# A nanobody against a PAC domain-containing protein

The target is a PAC domain-containing protein from the Bacteroidota/Chlorobiota group, possibly a single domain of it. Its site is a mostly helical surface that mixes nonpolar, polar and charged side chains.

Target sequence: MKIEISNGELVDKWTIVTIKLERIEDDAALENIRRESNLLTEGIQHLKVSNDLIGKLLEINIALWDVEDTLREMEGKQEFGEEFINTARSVYLLNDDRARIKKEINEQTNSLLVEEKSYKEYEVK

Starting nanobody sequence: QVQLQESGGGLVQAGGSLRLSCAASGYNISFYTLGWYRQAPGKEREFVAAISPTGRTNYADSVKGRFTISRDNAKNTVYLQMNSLKPEDTAVYYCAAGPTSDGDYAYWGQGTQVTVSS

A model of the two together, with the target as the first chain:
């Protein structure tokens, strides 16, 4: 088996790199990120993953990026009240949703792996 | 293999509107920046509009406020809504797809003619 990570992980990486292209300002870093984006897009462009799942995963990772920025800002201001707690709790909820969507992408695209009882091959590594 | 097919072009009076569509097959546009370019006779192909996977848009100055690019990933289609059309908008319009909007588009459509009469 050639695959080192699941299709859900590949799409997740693509969403992160896509967000970086829009949020990172350092030109040297952006050149590396563009190169990574090109490789990822070429590698995943033929995956039969639904647009709904791709969109949901992208939205979740955008939200995680924004929540992390908000928490860092509150940490810098030493604001640890109810809003901090609610924002921090949203990280757990968003990561649960992220894991769920990645699992759905795996199921939608991993029928070739899972249908062959590949769970044991995953565990063997 | 990967194909882009434009439609919706035609003849329209100045001040009128047209909506171009570009349907993709053979790949999932969700992973791509999509763009529209146009080429008038005897001129170089020029940028019109682009939309990123996150929905971020860019427009040429000549079309800002008149044209709107949008994408419908569920239909694997990109659109260009063209309002307040001018004779200067007369061109063949091409859709394109690539990993980034920096001009290295990997896939191009065959083009659709837009003619704006005065």
């Amino acid at each position: 088996m050639k695959i080192e990570i699941s299709n859900g992980e590949l799409v997740d990486k693509w969403t992160i790199v896509t967000i970086k292209l829009e949020r990172i300002e350092d030109d040297a870093a952006l050149e590396n990120i563009r190169r990574e984006s090109n490789l990822l897009t070429e590698g995943i462009q033929h995956l039969k993953v639904s647009n709904d799942l791709i969109g949901k995963l992208l939205e979740i990772n955008i939200a995680l990026w924004d929540v992390e920025d908000t928490l860092r800002e509150m940490e810098g201001k030493q604001e640890f009240g109810e809003e901090f707690i609610n924002t921090a709790r949203s990280v757990y909820l968003l990561n649960d949703d992220r894991a769920r969507i990645k699992k759905e992408i795996n199921e939608q695209t991993n029928s070739l792996l899972v249908e062959e009882k590949s769970y044991k091959e995953y565990e063997v590594k | 293999q990967v194909q882009l097919q434009e439609s919706g072009g035609g003849l329209v009076q100045a001040g009128g509107s047209l909506r171009l569509s570009c349907a993709a097959s053979g790949y999932n546009i969700s992973f791509y920046t999509l763009g529209w370019y146009r080429q008038a006779p005897g001129k170089e192909r020029e940028f019109v509009a682009a939309i990123s996977p996150t929905g971020r848009t860019n427009y040429a100055d000549s079309v800002k406020g008149r044209f709107t690019i949008s994408r419908d990933n569920a239909k694997n289609t990109v659109y260009l809504q063209m309002n307040s059309l001018k004779p200067e908008d007369t061109a063949v319009y091409y859709c394109a797809a690539g990993p980034t909007s920096d001009g290295d588009y990997a896939y191009w459509g065959q083009g659709t003619q837009v003619t704006v009469s005065s």

Numbering runs sequentially along each chain and follows no antibody scheme. All structures, and all judgments of how a substitution affects binding, are computed rather than measured.

At the start, the binder's CDR1 loop hydrogen-bonds to target N51 and sets F31 against target W14, I44 and I54. CDR2 gathers S52, T54 and R56 around target E22, while P99 in CDR3 rests on target N38. Each variant is made from the best design so far, called the reference.

With G26L/N28D/Y32W, predicted binding gets far worse. In the reference, G26 grazes target H46, N28 hydrogen-bonds to target N51 and the V49 backbone, and Y32 lies against target T41 and Q45. Added bulk and charge may disturb CDR1, but the variant cannot be placed reliably, so its contacts are unknown.

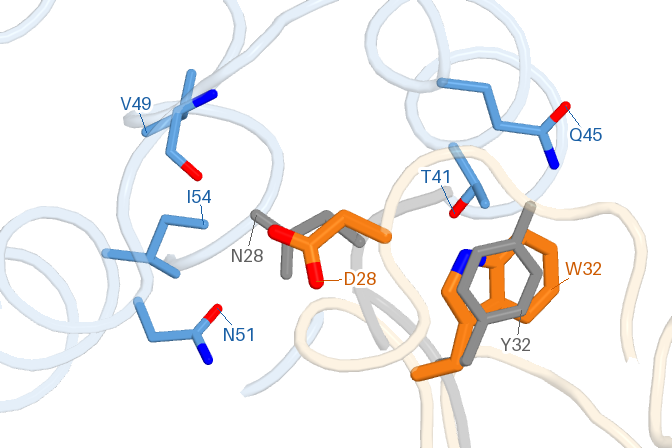
N28D and Y32W near target T41, Q45, V49 and N51, with old side chains gray, new ones orange and target residues blue. The close-ups each come from a single predicted structure, whose polar contacts are dashed; the description keeps to bonds found in a majority of the models.

Judged against the reference, N28P/T100S/G103Y has a firmer predicted hold. P28 trades the asparagine's hydrogen bonds for nonpolar contact with target I54. Binder Y27 now bonds to the backbone of target I44 and Q45 and packs against Q45, while binder Y32 loses its bond to Q45. Neither S100 nor Y103 makes steady contact, which suggests, without isolating the cause, that the rigid proline shapes CDR1 favorably. This variant becomes the reference.

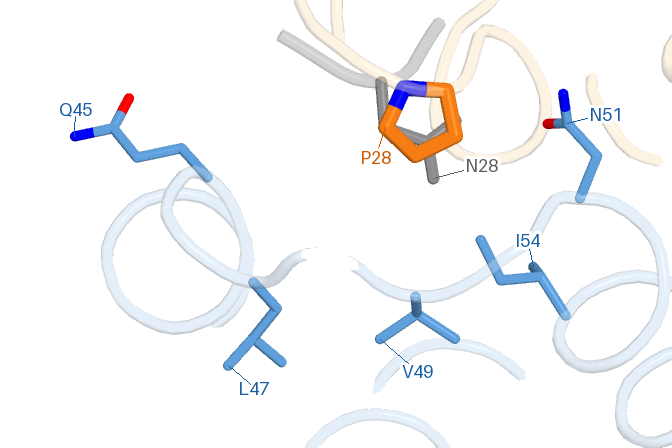
N28P beside target Q45, V49, N51 and I54.

P28N/S100T/A106D is predicted to destabilize the complex. N28 and Y32 recover their hydrogen bonds, T100 forms one with target S37, and D106 finds no lasting partner. However, position 28 leaves target I54, and Y27 loses target I44 and Q45. The gained bonds apparently do not repay those losses.

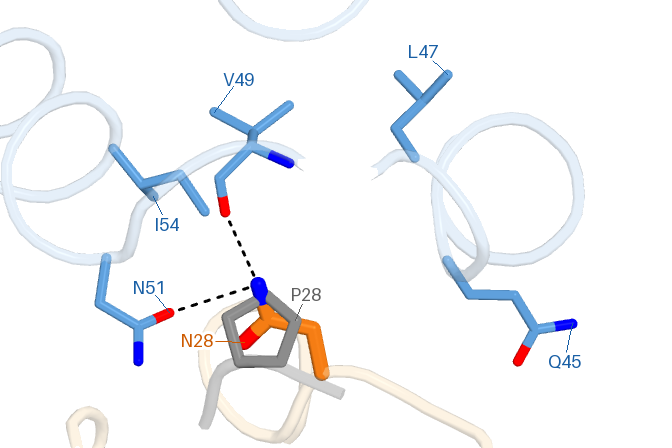
P28N beside target Q45, V49, N51 and I54.

Modelled with the target, P28L/I29Q/R56H seems a far weaker binder and has no dependable pose. The substitutions remove the proline on target I54, put a polar side chain where the binder's backbone bonds to target N51, and replace an arginine paired with target E22. Histidine, shorter and mostly uncharged, is unlikely to sustain that salt bridge.

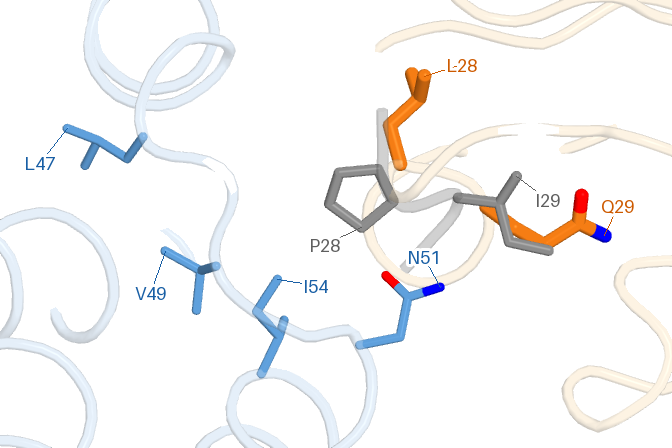
P28L and I29Q near target V49, N51 and I54.

Binding after G98R/P99D/D102S is computed to be stronger. In CDR3, D99 packs against target T41 as the proline did, R98 and S102 have no steady contact, and the neighboring S101 gains contact with target S37. The salt bridge from D102 to target R34 disappears, as does the bond from Y27 to the target's Q45 backbone. These contacts do not readily explain the gain. All three substitutions are carried into the new reference.

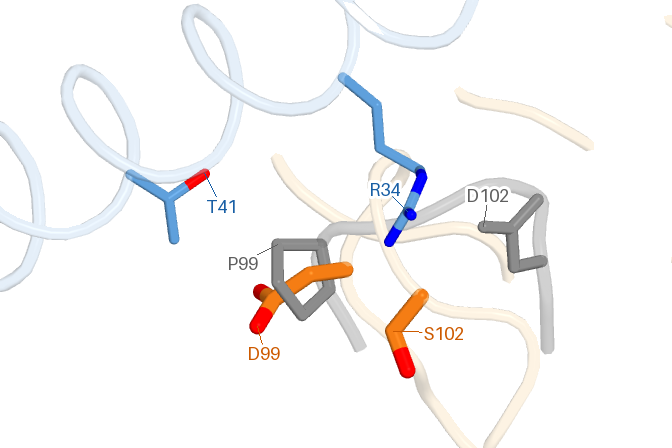
P99D and D102S with target R34 and T41.

For P28N/S100T/S102E, the computed verdict is strongly destabilizing. N28 again bonds to target V49 and N51, T100 bonds to target S37, and E102 only brushes target N38. Meanwhile Y27 loses its bond to target I44, and the backbones of I29 and S30 lose theirs to target N51. Proline again seems to support its neighbors' contacts, although both returns to asparagine come with S100T.

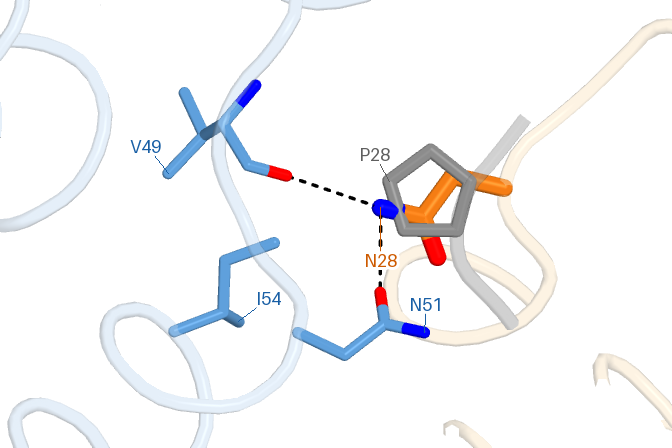
P28N with target V49, N51 and I54.

When it comes to F31L/T54I/S100R, predicted binding gets much worse, and no trustworthy pose emerges. Leucine offers less surface than the F31 ring to target V11, W14, I44 and I54. Isoleucine lacks the hydroxyl with which T54 bonds to target E22, and arginine brings bulk and charge where S100 skims target W14, T18 and L21. Any of these could contribute.

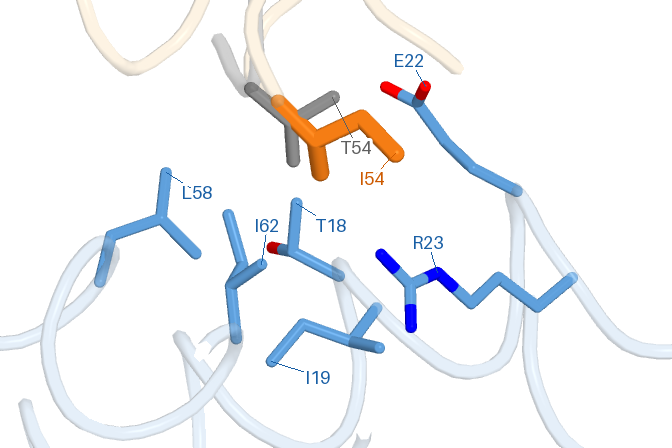
T54I among target T18, E22, L58 and I62.

Against the reference, the modelled hold of Y27Q/S30R/S101D is far looser, and its placement is uncertain. Glutamine removes the ring lying on target Q45. Arginine may be too large to replace S30, which bonds to target N51 and fits against I54, and aspartate adds charge where S101 meets target S37 and N38.

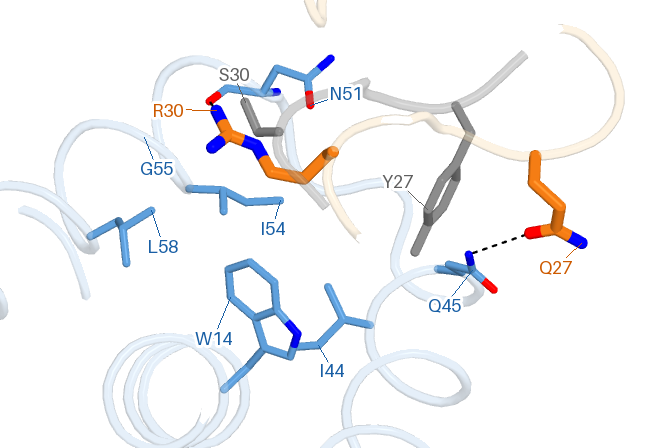
S30R and Y27Q near target I44, Q45, N51 and I54.

Y27F/T54N/S100K is expected to destabilize the complex severely. No reliable geometry results, but phenylalanine lacks the hydroxyl that presumably links Y27 to the target's I44 backbone. Asparagine, though polar, may not reproduce the fit of T54 against target E22 and I62, and lysine puts a charge near target W14 and L21.

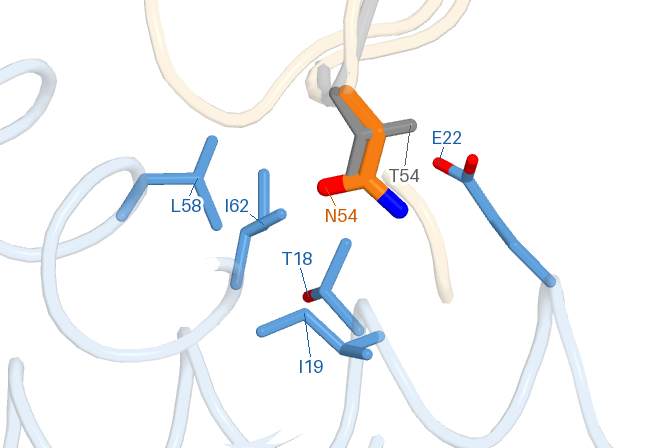
T54N, laid onto the reference pose, near target E22, L58 and I62.

The P28N/S30Q/S52K variant, modelled in complex, appears a much weaker binder. N28 and Q30 both hydrogen-bond to target N51, and S100 gains a bond to target S37. Yet K52 scarcely meets target E22, to which serine was bonded, so an opposite charge does not guarantee a salt bridge. Binder Y27 also loses its bond to target I44, and binder I29 and N76 lose theirs to N51, suggesting that CDR1 has shifted.

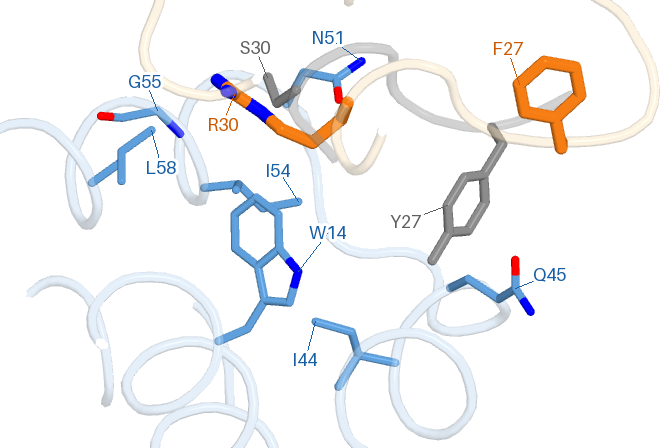
S30R and Y27F near target I44, Q45, N51 and I54.



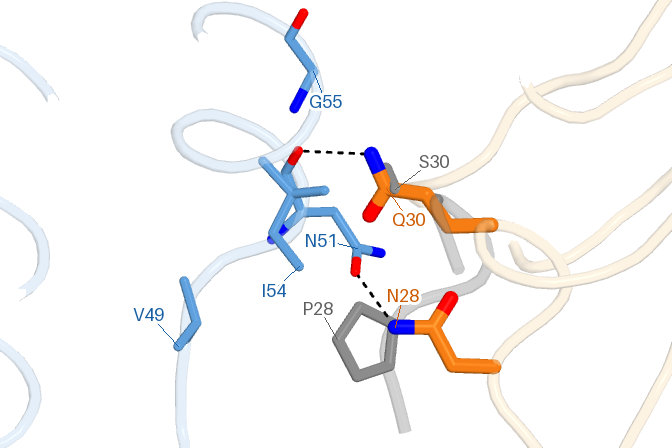
S30Q and P28N with target V49, N51 and I54.

Binding after S30N/P53F/S101Q is predicted to be far weaker, with no convincing pose. Each substitution enlarges a residue already in contact: S30 with target N51 and I54, P53 with target W14 and T18, and S101 with target S37 and N38. Crowding is a plausible cause.

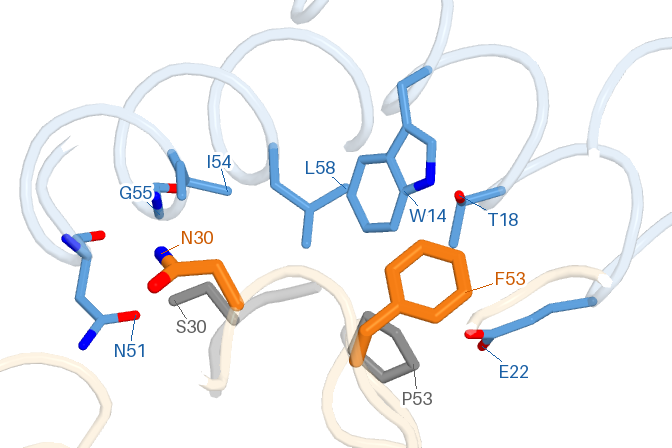
P53F and S30N, laid onto the reference pose, near target W14, T18 and N51.

For Y27F/S30R/S101N, tried just before those two variants on the same reference, the computed verdict is strongly destabilizing, and the pose is unresolved. It removes the Y27 hydroxyl near target I44 and enlarges the serines facing target N51 and S37. As in the other S30R variant, positions 27 and 101 also change, so arginine cannot be blamed alone.

With D99P/S100T/S101A, predicted binding gets worse. P99 still packs against target T41, T100 lightly touches target L21, and A101 contacts target R34 in place of S37 and N38. Serine may suit that polar patch better, but its share cannot be separated from the reversions at 99 and 100.

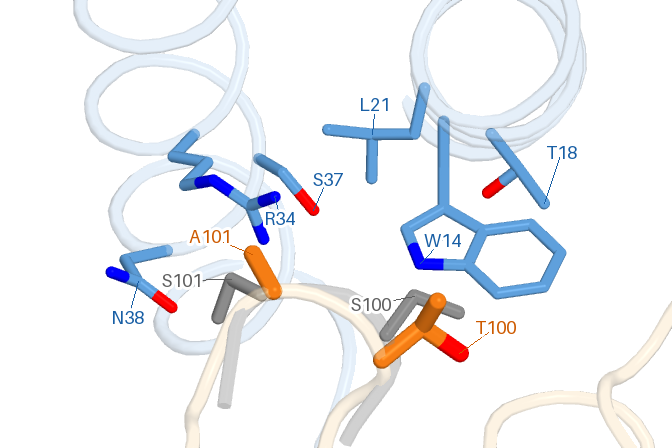
S101A and S100T near target L21, R34, S37 and N38.

Compared with the reference, S52A/P53F/S101M has a far looser predicted hold and no settled placement. Alanine deletes the hydroxyl that bonds to target E22. Phenylalanine may overfill the proline's place on target W14 and T18, and methionine brings a long nonpolar chain to target S37 and N38.

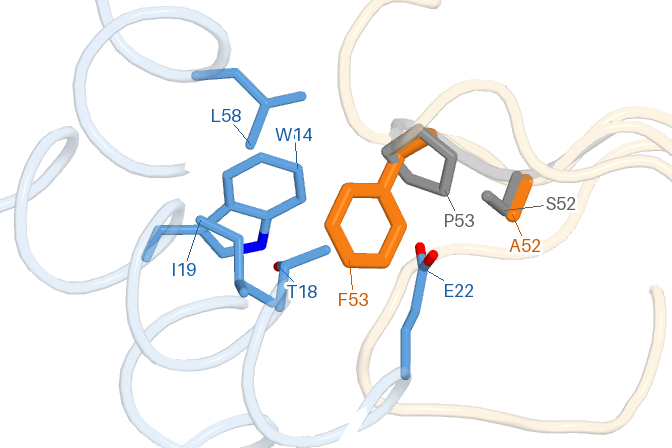
P53F and S52A, laid onto the reference pose, near target W14, T18 and E22.

I29L/F31M/T54A greatly destabilizes the modelled complex, leaving its contacts undefined. Leucine changes the branching where the binder's backbone bonds to target N51, methionine replaces a flat ring against target W14 and I44, and alanine cannot offer a hydroxyl to target E22. Shape may matter as well as nonpolar character, though the lost hydroxyl could also account for the result.

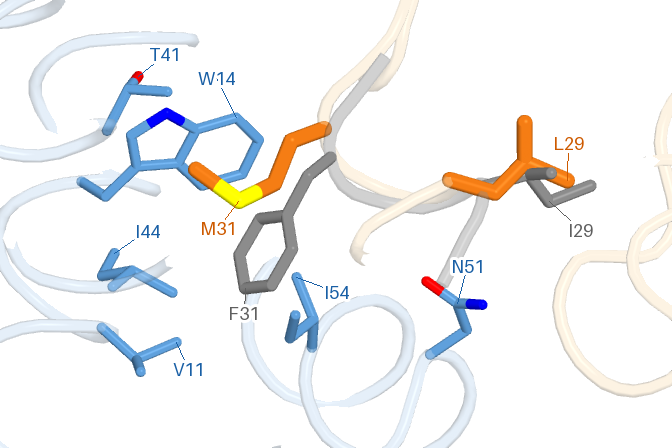
F31M and I29L among target V11, W14, I44 and N51.

Modelled with the target, P28F/S30D/S101P seems a far weaker binder and cannot be positioned with confidence. It replaces the proline on target I54 with a bulky aromatic residue, puts a charge beside target N51 and I54, and stiffens CDR3 at target S37 and N38. Either loop may lose its fit.

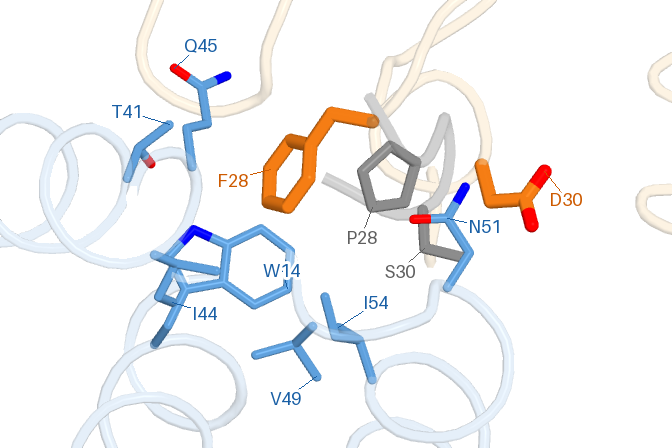
P28F and S30D near target V49, N51 and I54.

Binding after I29P/S30L/S100Y is computed to be far weaker, without a credible pose. Proline has no backbone NH, which may cost position 29 its bond to target N51. Leucine lacks the S30 hydroxyl that serves the same residue, and tyrosine may crowd target W14, T18 and L21.

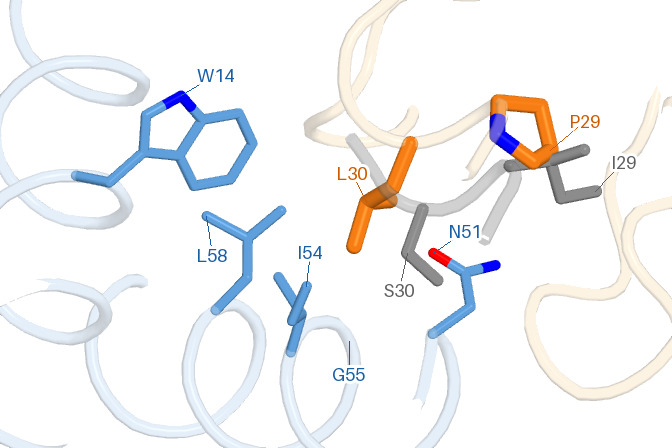
S30L and I29P near target W14, N51 and I54.

The best design overall carries N28P/G98R/P99D/T100S/D102S/G103Y. It is predicted to bind far better than the start, with moderate confidence in its modelled interface.

Final sequence: QVQLQESGGGLVQAGGSLRLSCAASGYPISFYTLGWYRQAPGKEREFVAAISPTGRTNYADSVKGRFTISRDNAKNTVYLQMNSLKPEDTAVYYCAARDSSSYDYAYWGQGTQVTVSS

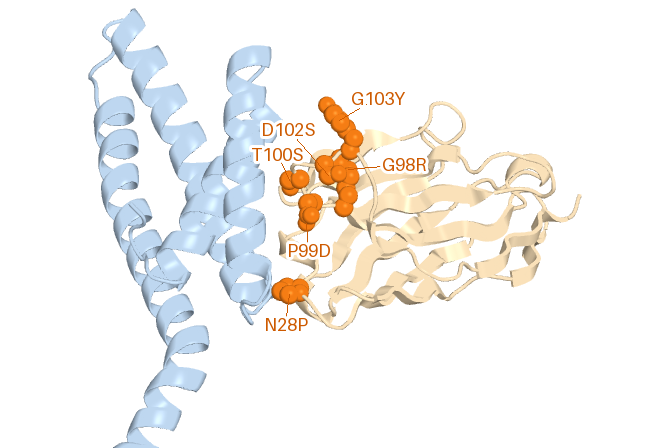
The final complex, with the target pale blue, the binder pale orange and side chains that differ from the start as orange spheres.

The predictions favor a binder anchored by CDR1 and CDR2, although substitutions made in groups leave each preference an inference. In CDR1, they favor tyrosine at 27 against target I44 and Q45, proline at 28 on target I54, and phenylalanine at 31 in the nonpolar patch around target W14. Target N51 is best served by a small serine at 30, helped by the backbone at 29 and framework N73 and N76. In CDR2, hydroxyls at 52 and 54 and arginine at 56 suit target E22, with a compact proline at 53 on target W14 and T18. CDR3 contacts the target more lightly and fares best with aspartate at 99 and serines at 100 and 101.

The predictions disfavor enlarging binder positions 30, 53, 100 and 101, stripping the hydroxyls around target E22, and trading P28 for hydrogen bonds that come at the expense of its neighbors' contacts.